# A minibinder against a Salmonella fimbrial protein

The target, a fimbrial protein from Salmonella enterica: MANVTANTCAITGLDEVVQFPNFTRQQVKAAGHDDKIIGSGITHTFNVSGCPTTTTEMTMQLDYTQAAAPSNKPVPALTGAGKGVALWLYKTATGANYFMSGDKVTYTVTNGAASSLIRIDPYGWFPNGDSDIAAGSYSTTLNLTFDFT

The starting design, a 93-residue minibinder: SSEEEYLNELFYLFLFSEDPKEREEAEKELVKEYKKKPSPQFRGLLEAAREERRKEAAEEGEEVGEEEEEEIEEEAEDPDYYYIYVFIKKRRQ

Structure prediction before any mutation:
């Protein structure tokens, strides 16, 4: 569903739910603490179209509540009954360049269009061993702001 | 399928509608649909969505839990599975 902004550009990818494949406890444990759960990453794409011809730049800002641990990592706080998985947020589809809360990325708008993304990689995160692994539901919210100039 | 499309529309309204009445009505319909055809995936997403709504209400200074949520019966749980959701939201002004 496309969202319309006050700047008349249309944006897809907002107001959506990203659902990960259902991991098992065994997969989380096998990945290891502070390691990626292999093959589980999702690249969520935003597509912008219909911008006025005078619009040349798009800035995407990402905001979220950061987890208390790990510190200084691009990991949002998770809500729910599960334990042992953390989500790393990246600026590139290959899982590079931390997307910290408050970060902005700027894109060129060409012929009224632009694309951007957030890469989300689940990691095993159980610093006290198996007592930090508990299956169940997790959720978090990523807040996006788009500015056009 | 039309059933899947209907459920997706209800989740969209519950999670992202700016109208509290639409959100409340969508949640009631989701509970009705869950009772008709329970599944762990449906239960997981519904519970995650409820948690997200409670979190957002608290951040906005709204009173949480003034009306009791209608309980959904526990579906046969698979204790080995994670159900992980990321809500991608336009930031409110």
């Amino acid at each position: 569903m496309a969202n319309v902004t006050a700047n008349t550009c249309a944006i897809t990818g907002l107001d959506e739910v990203v659902q990960f494949p259902n991991f098992t406890r065994q997969q989380v444990k096998a990945a290891g603490h502070d390691d990626k759960i292999i093959g589980s990453g999702i690249t969520h794409t935003f597509n912008v179209s219909g911008c006025p011809t005078t619009t040349t730049e798009m800035t995407m800002q990402l905001d979220y509540t950061q987890a208390a641990a790990p510190s200084n990592k691009p990991v949002p706080a998770l809500t729910g009954a599960g334990k042992g998985v953390a989500l790393w947020l990246y600026k590139t589809a290959t899982g590079a360049n931390y997307f910290m809360s408050g970060d902005k990325v700027t894109y060129t708008v060409t012929n009224g269009a632009a694309s951007s993304l957030i890469r989300i990689d689940p990691y095993g995160w159980f610093p006290n061993g198996d007592s930090d692994i508990a299956a169940g539901s997790y959720s978090t919210t990523l807040n996006l702001t788009f500015d056009f100039t | 399928s039309s059933e899947e499309e209907y459920l997706n529309e209800l989740f969209y309204l519950f999670l992202f509608s700016e109208d509290p009445k639409e959100r409340e009505e969508a949640e009631k319909e989701l509970v009705k649909e869950y009772k008709k055809k329970p599944s762990p995936q449906f239960r997981g997403l519904l519970e995650a969505a409820r948690e997200e709504r409670r979190k957002e209400a608290a951040e906005e200074g709204e009173e949480v839990g003034e009306e009791e949520e209608e309980e959904i019966e526990e579906e046969a749980e698979d204790p080995d599975y994670y159900y992980i959701y990321v809500f991608i939201k336009k930031r409110r002004q």

The site lay between two stretches of the target, Asp15 to Phe23 and Gly136 to Leu144. The binder's strand, Tyr81 to Lys90, ran between them and formed backbone hydrogen bonds with both, while its first and third helices touched the neighbouring surface. All structures and binding outcomes described here were computed, and none was measured in an assay.

Each round was compared with the working design, the best so far. Replacements always refer to binder residues.

## The ends of the strand

Round 1 made the replacement Lys90→Asn, and the ranking was essentially unchanged. At the strand's C-terminal end, either residue touched target Leu14 and hydrogen-bonded through its backbone to target Asp15, suggesting that the positive charge mattered little. The working design kept Lys90.

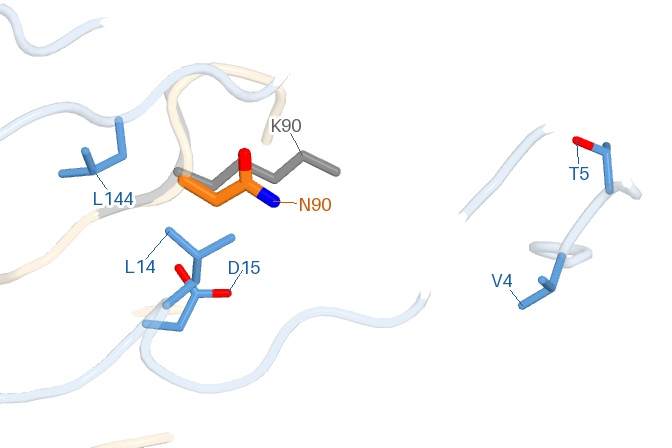
Lys90→Asn near target Leu14, Asp15 and Leu144, with the old side chain gray, the new one orange and target residues blue. Here and below, any dashes link polar atoms that lie close in one sampled model; the description keeps to bonds found in a majority of the models.

Round 2 combined Leu45→Gly + Tyr82→Phe, and predicted affinity was lower. Tyr82 had sat in a pocket lined by target Phe23, Val28, Val85 and Tyr138, hydrogen-bonding to the backbone of target Lys83 and Ala134. Phenylalanine filled much the same space but lacked the hydroxyl for those bonds. In the third helix, glycine gave up a slight contact with target Val17, and binder Phe16 also lost touch with target Glu16 and Val17. Either replacement could have been responsible, and neither was kept.

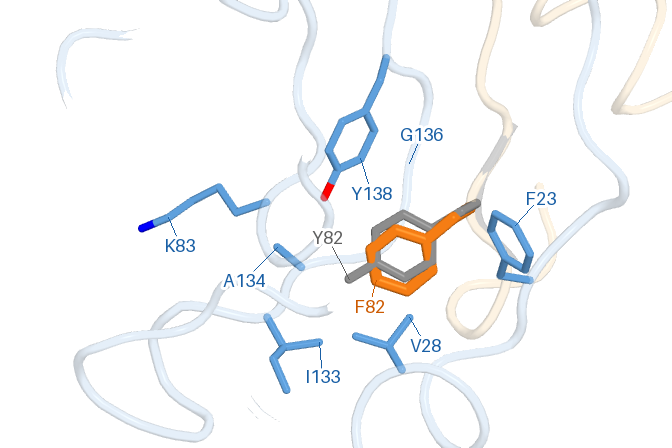
Tyr82→Phe among target Phe23, Val28, Lys83, Ala134 and Tyr138.

With Asp80→Thr + Tyr81→Val in round 3, the design ranked about level. These positions at the strand's entrance retained their backbone hydrogen bonds to target Arg25 and Gly136, respectively. Valine still touched target Asn22 but no longer reached Thr24, apparently at little cost. The working design stayed as it was.

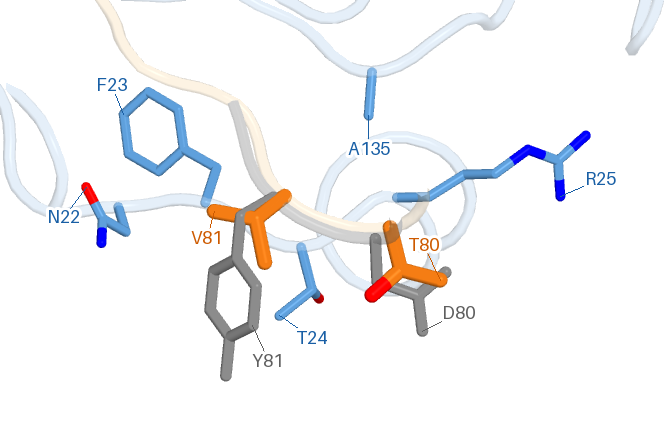
Asp80→Thr + Tyr81→Val beside target Asn22, Thr24 and Arg25.

Round 4, Glu52→Gln + Tyr82→Met + Phe87→Thr, was predicted to weaken binding. Gln52, in the third helix, preserved the hydrogen bond to target Thr141. Met82 lost the tyrosine's side-chain hydrogen bonds and its contacts with target Arg25, Lys83 and Val85. Farther along the strand, Thr87 touched target Thr141 but fell short of Val17 and Ser139. The two lost aromatic rings were plausible causes, although their effects could not be separated. All three replacements were dropped.

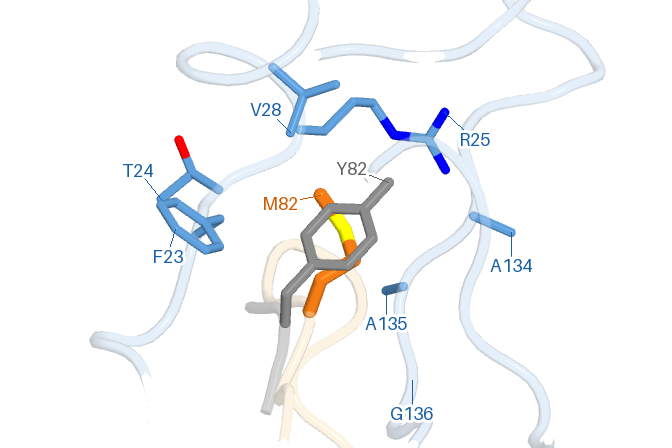
Tyr82→Met near target Phe23, Val28, Ala134 and Ala135.

## The groove beneath the strand

In round 5, Glu73→Leu + Ile84→Thr ranked higher. Position 73, in a loop, had no lasting contact with the target in either form. Ile84 had pointed toward target Phe20, Phe23, Val85, Leu87 and Tyr138. Threonine gave up Phe23 and Val85 but added a hydrogen bond to Tyr138. Elsewhere, binder Tyr82, Val86 and Gln93 gained contacts with target Gly82, Phe20 and Thr145, respectively.

Threonine is β-branched like isoleucine and suits a strand, so it may have preserved the local shape while supplying a polar partner for the target's tyrosine. A contribution from Leu73 could not be excluded. Both entered the working design.

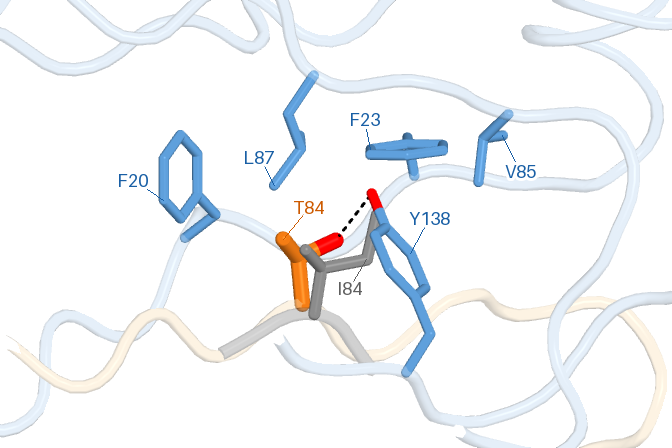
Ile84→Thr among target Phe20, Phe23, Val85, Leu87 and Tyr138.

Round 6 tested Tyr82→Ala alone, which was predicted to impair binding. The backbone hydrogen bond to target Phe23 survived, but the methyl group reached only target Tyr138, leaving most of the pocket empty. Binder Thr84 also lost its hydrogen bond, and binder Val86 its contact with target Phe20. Together with the phenylalanine and methionine variants, this suggested that the pocket favored both a ring and a hydroxyl. Tyr82 was retained.

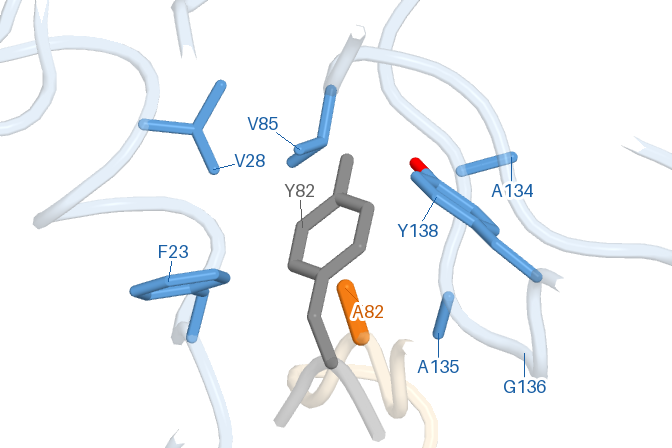
Tyr82→Ala with target Phe23, Val28, Val85, Ala134 and Tyr138.

## The flanking helices and loops

Predicted affinity was lower after Gln41→Tyr in round 7. The glutamine, in the third helix, had only grazed target Gln19 and Asn22. Tyrosine lay against Gln19 and hydrogen-bonded to it, but binder Phe16 lost target Val17 and binder Gln93 lost target Thr145. Those losses may have outweighed the new bond, and the replacement was discarded.

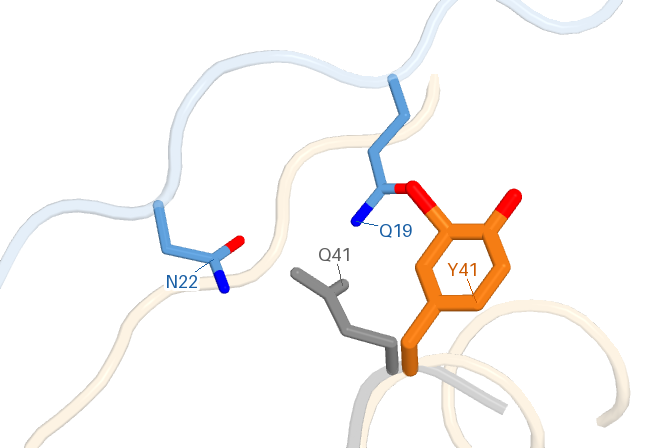
Gln41→Tyr beside target Gln19 and Asn22.

Round 8 brought together Gln41→Lys + Pro79→Leu + Tyr81→Leu and ranked lower. Lys41 only brushed target Gln19, and loop position 79 remained in marginal contact with target Ala135. Leu81 kept its backbone bond and touched target Thr24 but not Asn22, while binder Gln93 again lost target Thr145. These small shifts did not clearly explain the result, though removing proline may have loosened the approach to the strand. None was carried forward.

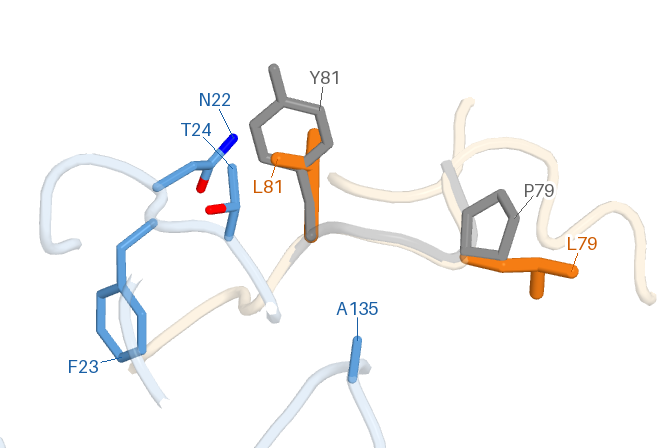
Pro79→Leu + Tyr81→Leu near target Asn22, Thr24 and Ala135.

Round 9 introduced Tyr12→Lys in the first helix and was predicted to strengthen binding. Both side chains made only glancing contact with target Asp15. Elsewhere, binder Leu45 settled against target Val17, and binder Gln93 lost target Thr145. A positive charge near the aspartate may have been favorable, but no salt bridge appeared, so the explanation remained tentative. Lys12 joined the working design.

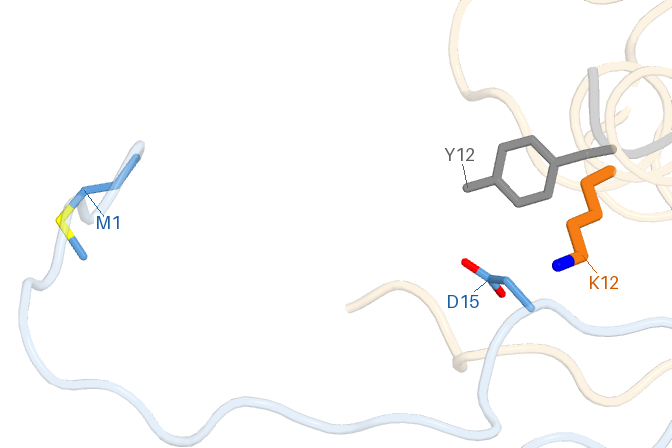
Tyr12→Lys with target Met1 and Asp15.

For round 10, the replacements were Glu75→Gly + Tyr81→Lys + Arg91→Lys, and predicted affinity was higher. Loop position 75 made no persistent target contact before or after. Lys81 kept the backbone bond to target Gly136 while giving up the tyrosine's contacts with target Asn22 and Thr24, further evidence that this ring was dispensable. Just past the strand, Lys91 preserved the salt bridge to target Asp63 and the backbone bond to target Leu144. It also touched target Asn143, which the arginine had by then ceased to do. No single replacement could be credited, and all three were adopted.

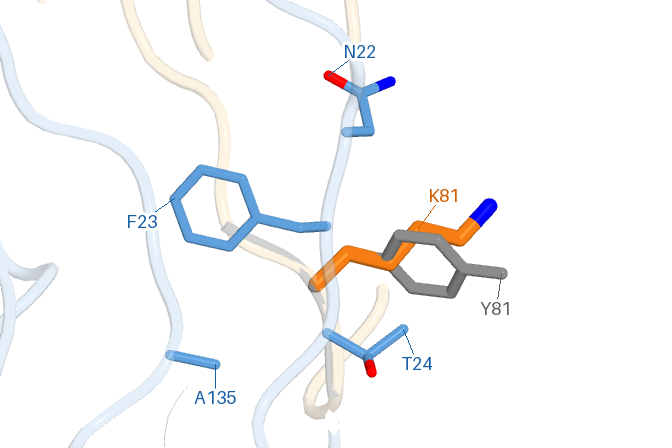
Tyr81→Lys beside target Asn22, Phe23, Thr24 and Ala135.

Glu18→Asp + Val64→Leu, in round 11, left predicted affinity about the same. Both were conservative replacements in loops that stayed clear of the target. Binder Gln41 gained a contact with target Gln19 and a hydrogen bond to target Asn22, with no evident benefit. The working design was unchanged.

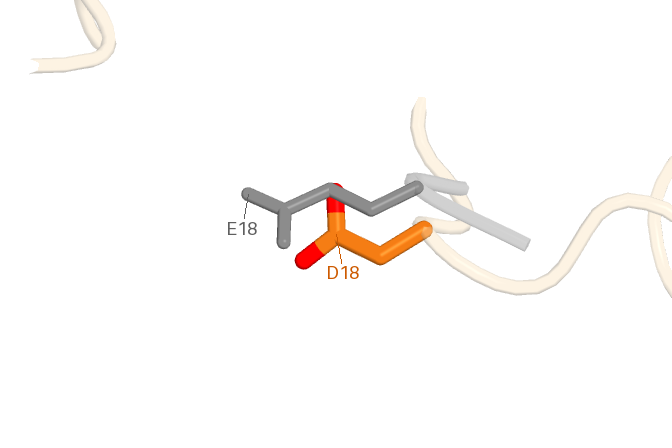
Glu18→Asp, with no target residue close enough to be drawn.

## The outer face of the strand

The design from round 12, Lys55→Arg + Tyr83→Leu + Gln93→Leu, ranked lower. Position 55, in the third helix, traded a faint contact with target Thr79 for one with Thr141, and terminal Leu93 lost a similarly faint contact with target Thr145. Leu83 held the backbone bonds and still touched target Ser137, but no longer reached target Asn22.

Nearby, binder Tyr82 lost target Gly82, binder Thr84 its bond to target Tyr138, and binder Val86 its contact with target Phe20. The ring at 83 may have helped seat the strand, although this round did not isolate it. The replacements were set aside.

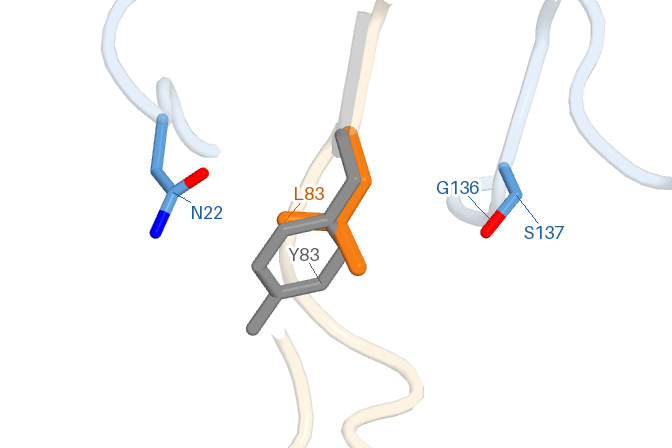
Tyr83→Leu near target Asn22, Gly136 and Ser137.

Round 13 joined Glu47→Gln + Phe87→His + Lys90→Asn, and predicted affinity was far lower. Helix position 47 still just grazed target Ser137, and Asn90 kept the lysine's contacts, as in round 1. Phe87 had spanned target Val17, Ser139 and Thr141, covering both sides of the groove. The smaller, more polar histidine lost Ser139, making it the likeliest cause, even though binder Ile88 gained contact with target Leu144. The combination was not kept.

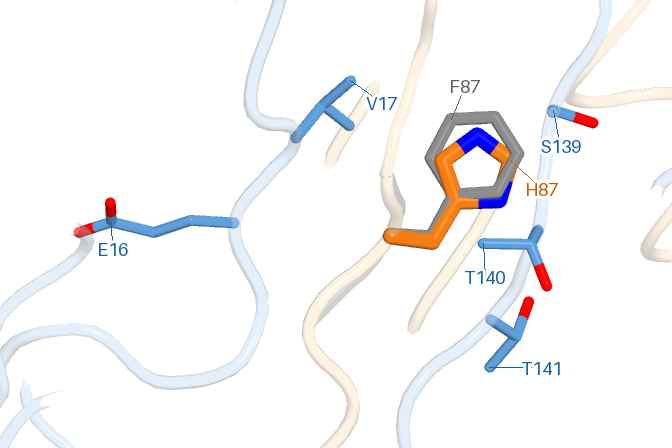
Phe87→His over target Val17, Ser139 and Thr141.

In round 14, Phe87→Gln on its own was predicted to weaken binding greatly. Glutamine maintained the backbone bonds and added a hydrogen bond to target Thr141, but lost target Val17 and Ser139. A new polar bond apparently could not substitute for a broad nonpolar ring on this surface. Phe87 remained in place.

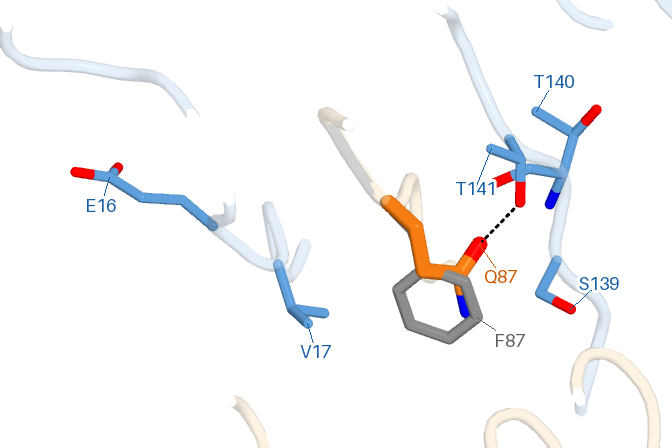
Phe87→Gln over target Val17, Ser139 and Thr141.

Round 15 paired Phe16→Ile + Phe87→Thr and ranked far lower. In the first helix, Phe16 had covered target Asp15, Glu16 and Val17, whereas isoleucine reached only Asp15. Thr87 touched target Val17 and Thr141 but, like every replacement at this position, missed Ser139. Binder Ile88 also lost target Val18, and binder Arg92 its salt bridge to target Asp15. Shrinking both rings around target Val17 probably loosened this end of the interface. Neither replacement was adopted.

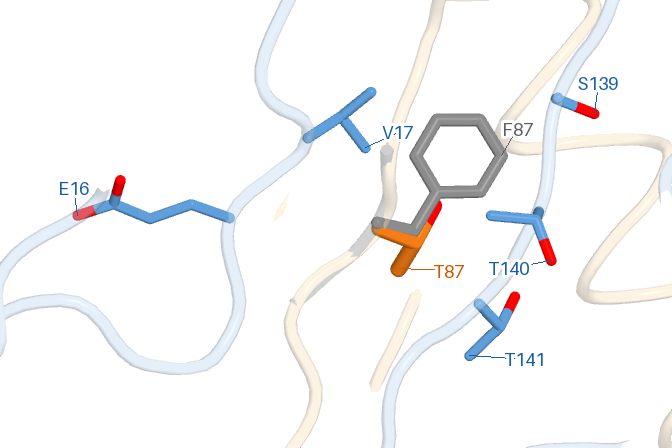
Phe87→Thr over target Val17, Ser139 and Thr141.

## What the target wants from a binder

The best design came from round 10 and carried Tyr12→Lys + Glu73→Leu + Glu75→Gly + Tyr81→Lys + Ile84→Thr + Arg91→Lys. It ranked far higher than the start, and its interface was predicted with confidence.

Its sequence: SSEEEYLNELFKLFLFSEDPKEREEAEKELVKEYKKKPSPQFRGLLEAAREERRKEAAEEGEEVGEEEEEEILEGAEDPDKYYTYVFIKKKRQ

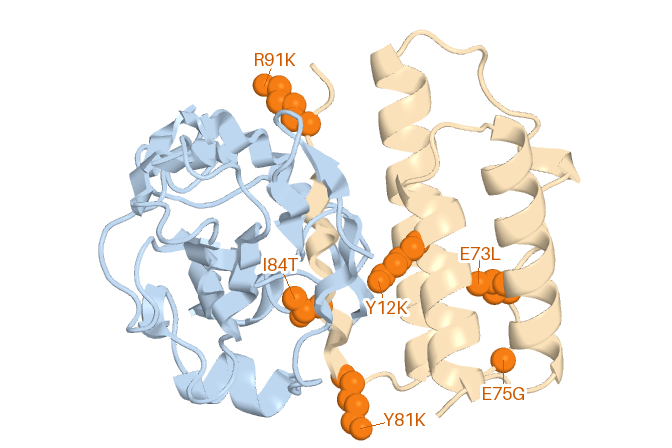
The final complex, with the target pale blue, the binder pale orange and side chains that differ from the start as orange spheres.

The predictions favored a binder strand hydrogen-bonded to both edges of the groove, with two aromatic anchors. Tyr82 filled the pocket by target Phe23 and Val28 and bonded to the target backbone, while Phe87 covered target Val17, Ser139 and Thr141. Inside the groove, the best design placed a small hydroxyl-bearing residue, Thr84, beside target Tyr138. Its nonpolar Val86 and Ile88 met target Leu142 and neighbouring residues, although neither was varied.

Around this core, the predictions favored lysine at binder position 12, near target Asp15, and were consistent with a positive charge at 91, facing target Asp63. Binder Phe16 and Tyr83 seemed worth keeping, on the weaker evidence of combined replacements. Positions 80, 81 and 90 tolerated other side chains while their backbone bonds held.

The changes to avoid, according to the predictions, were shrinking Tyr82, probably also removing its hydroxyl, placing tyrosine at 41 and, above all, exchanging Phe87 for a smaller polar residue, even one that gained a hydrogen bond.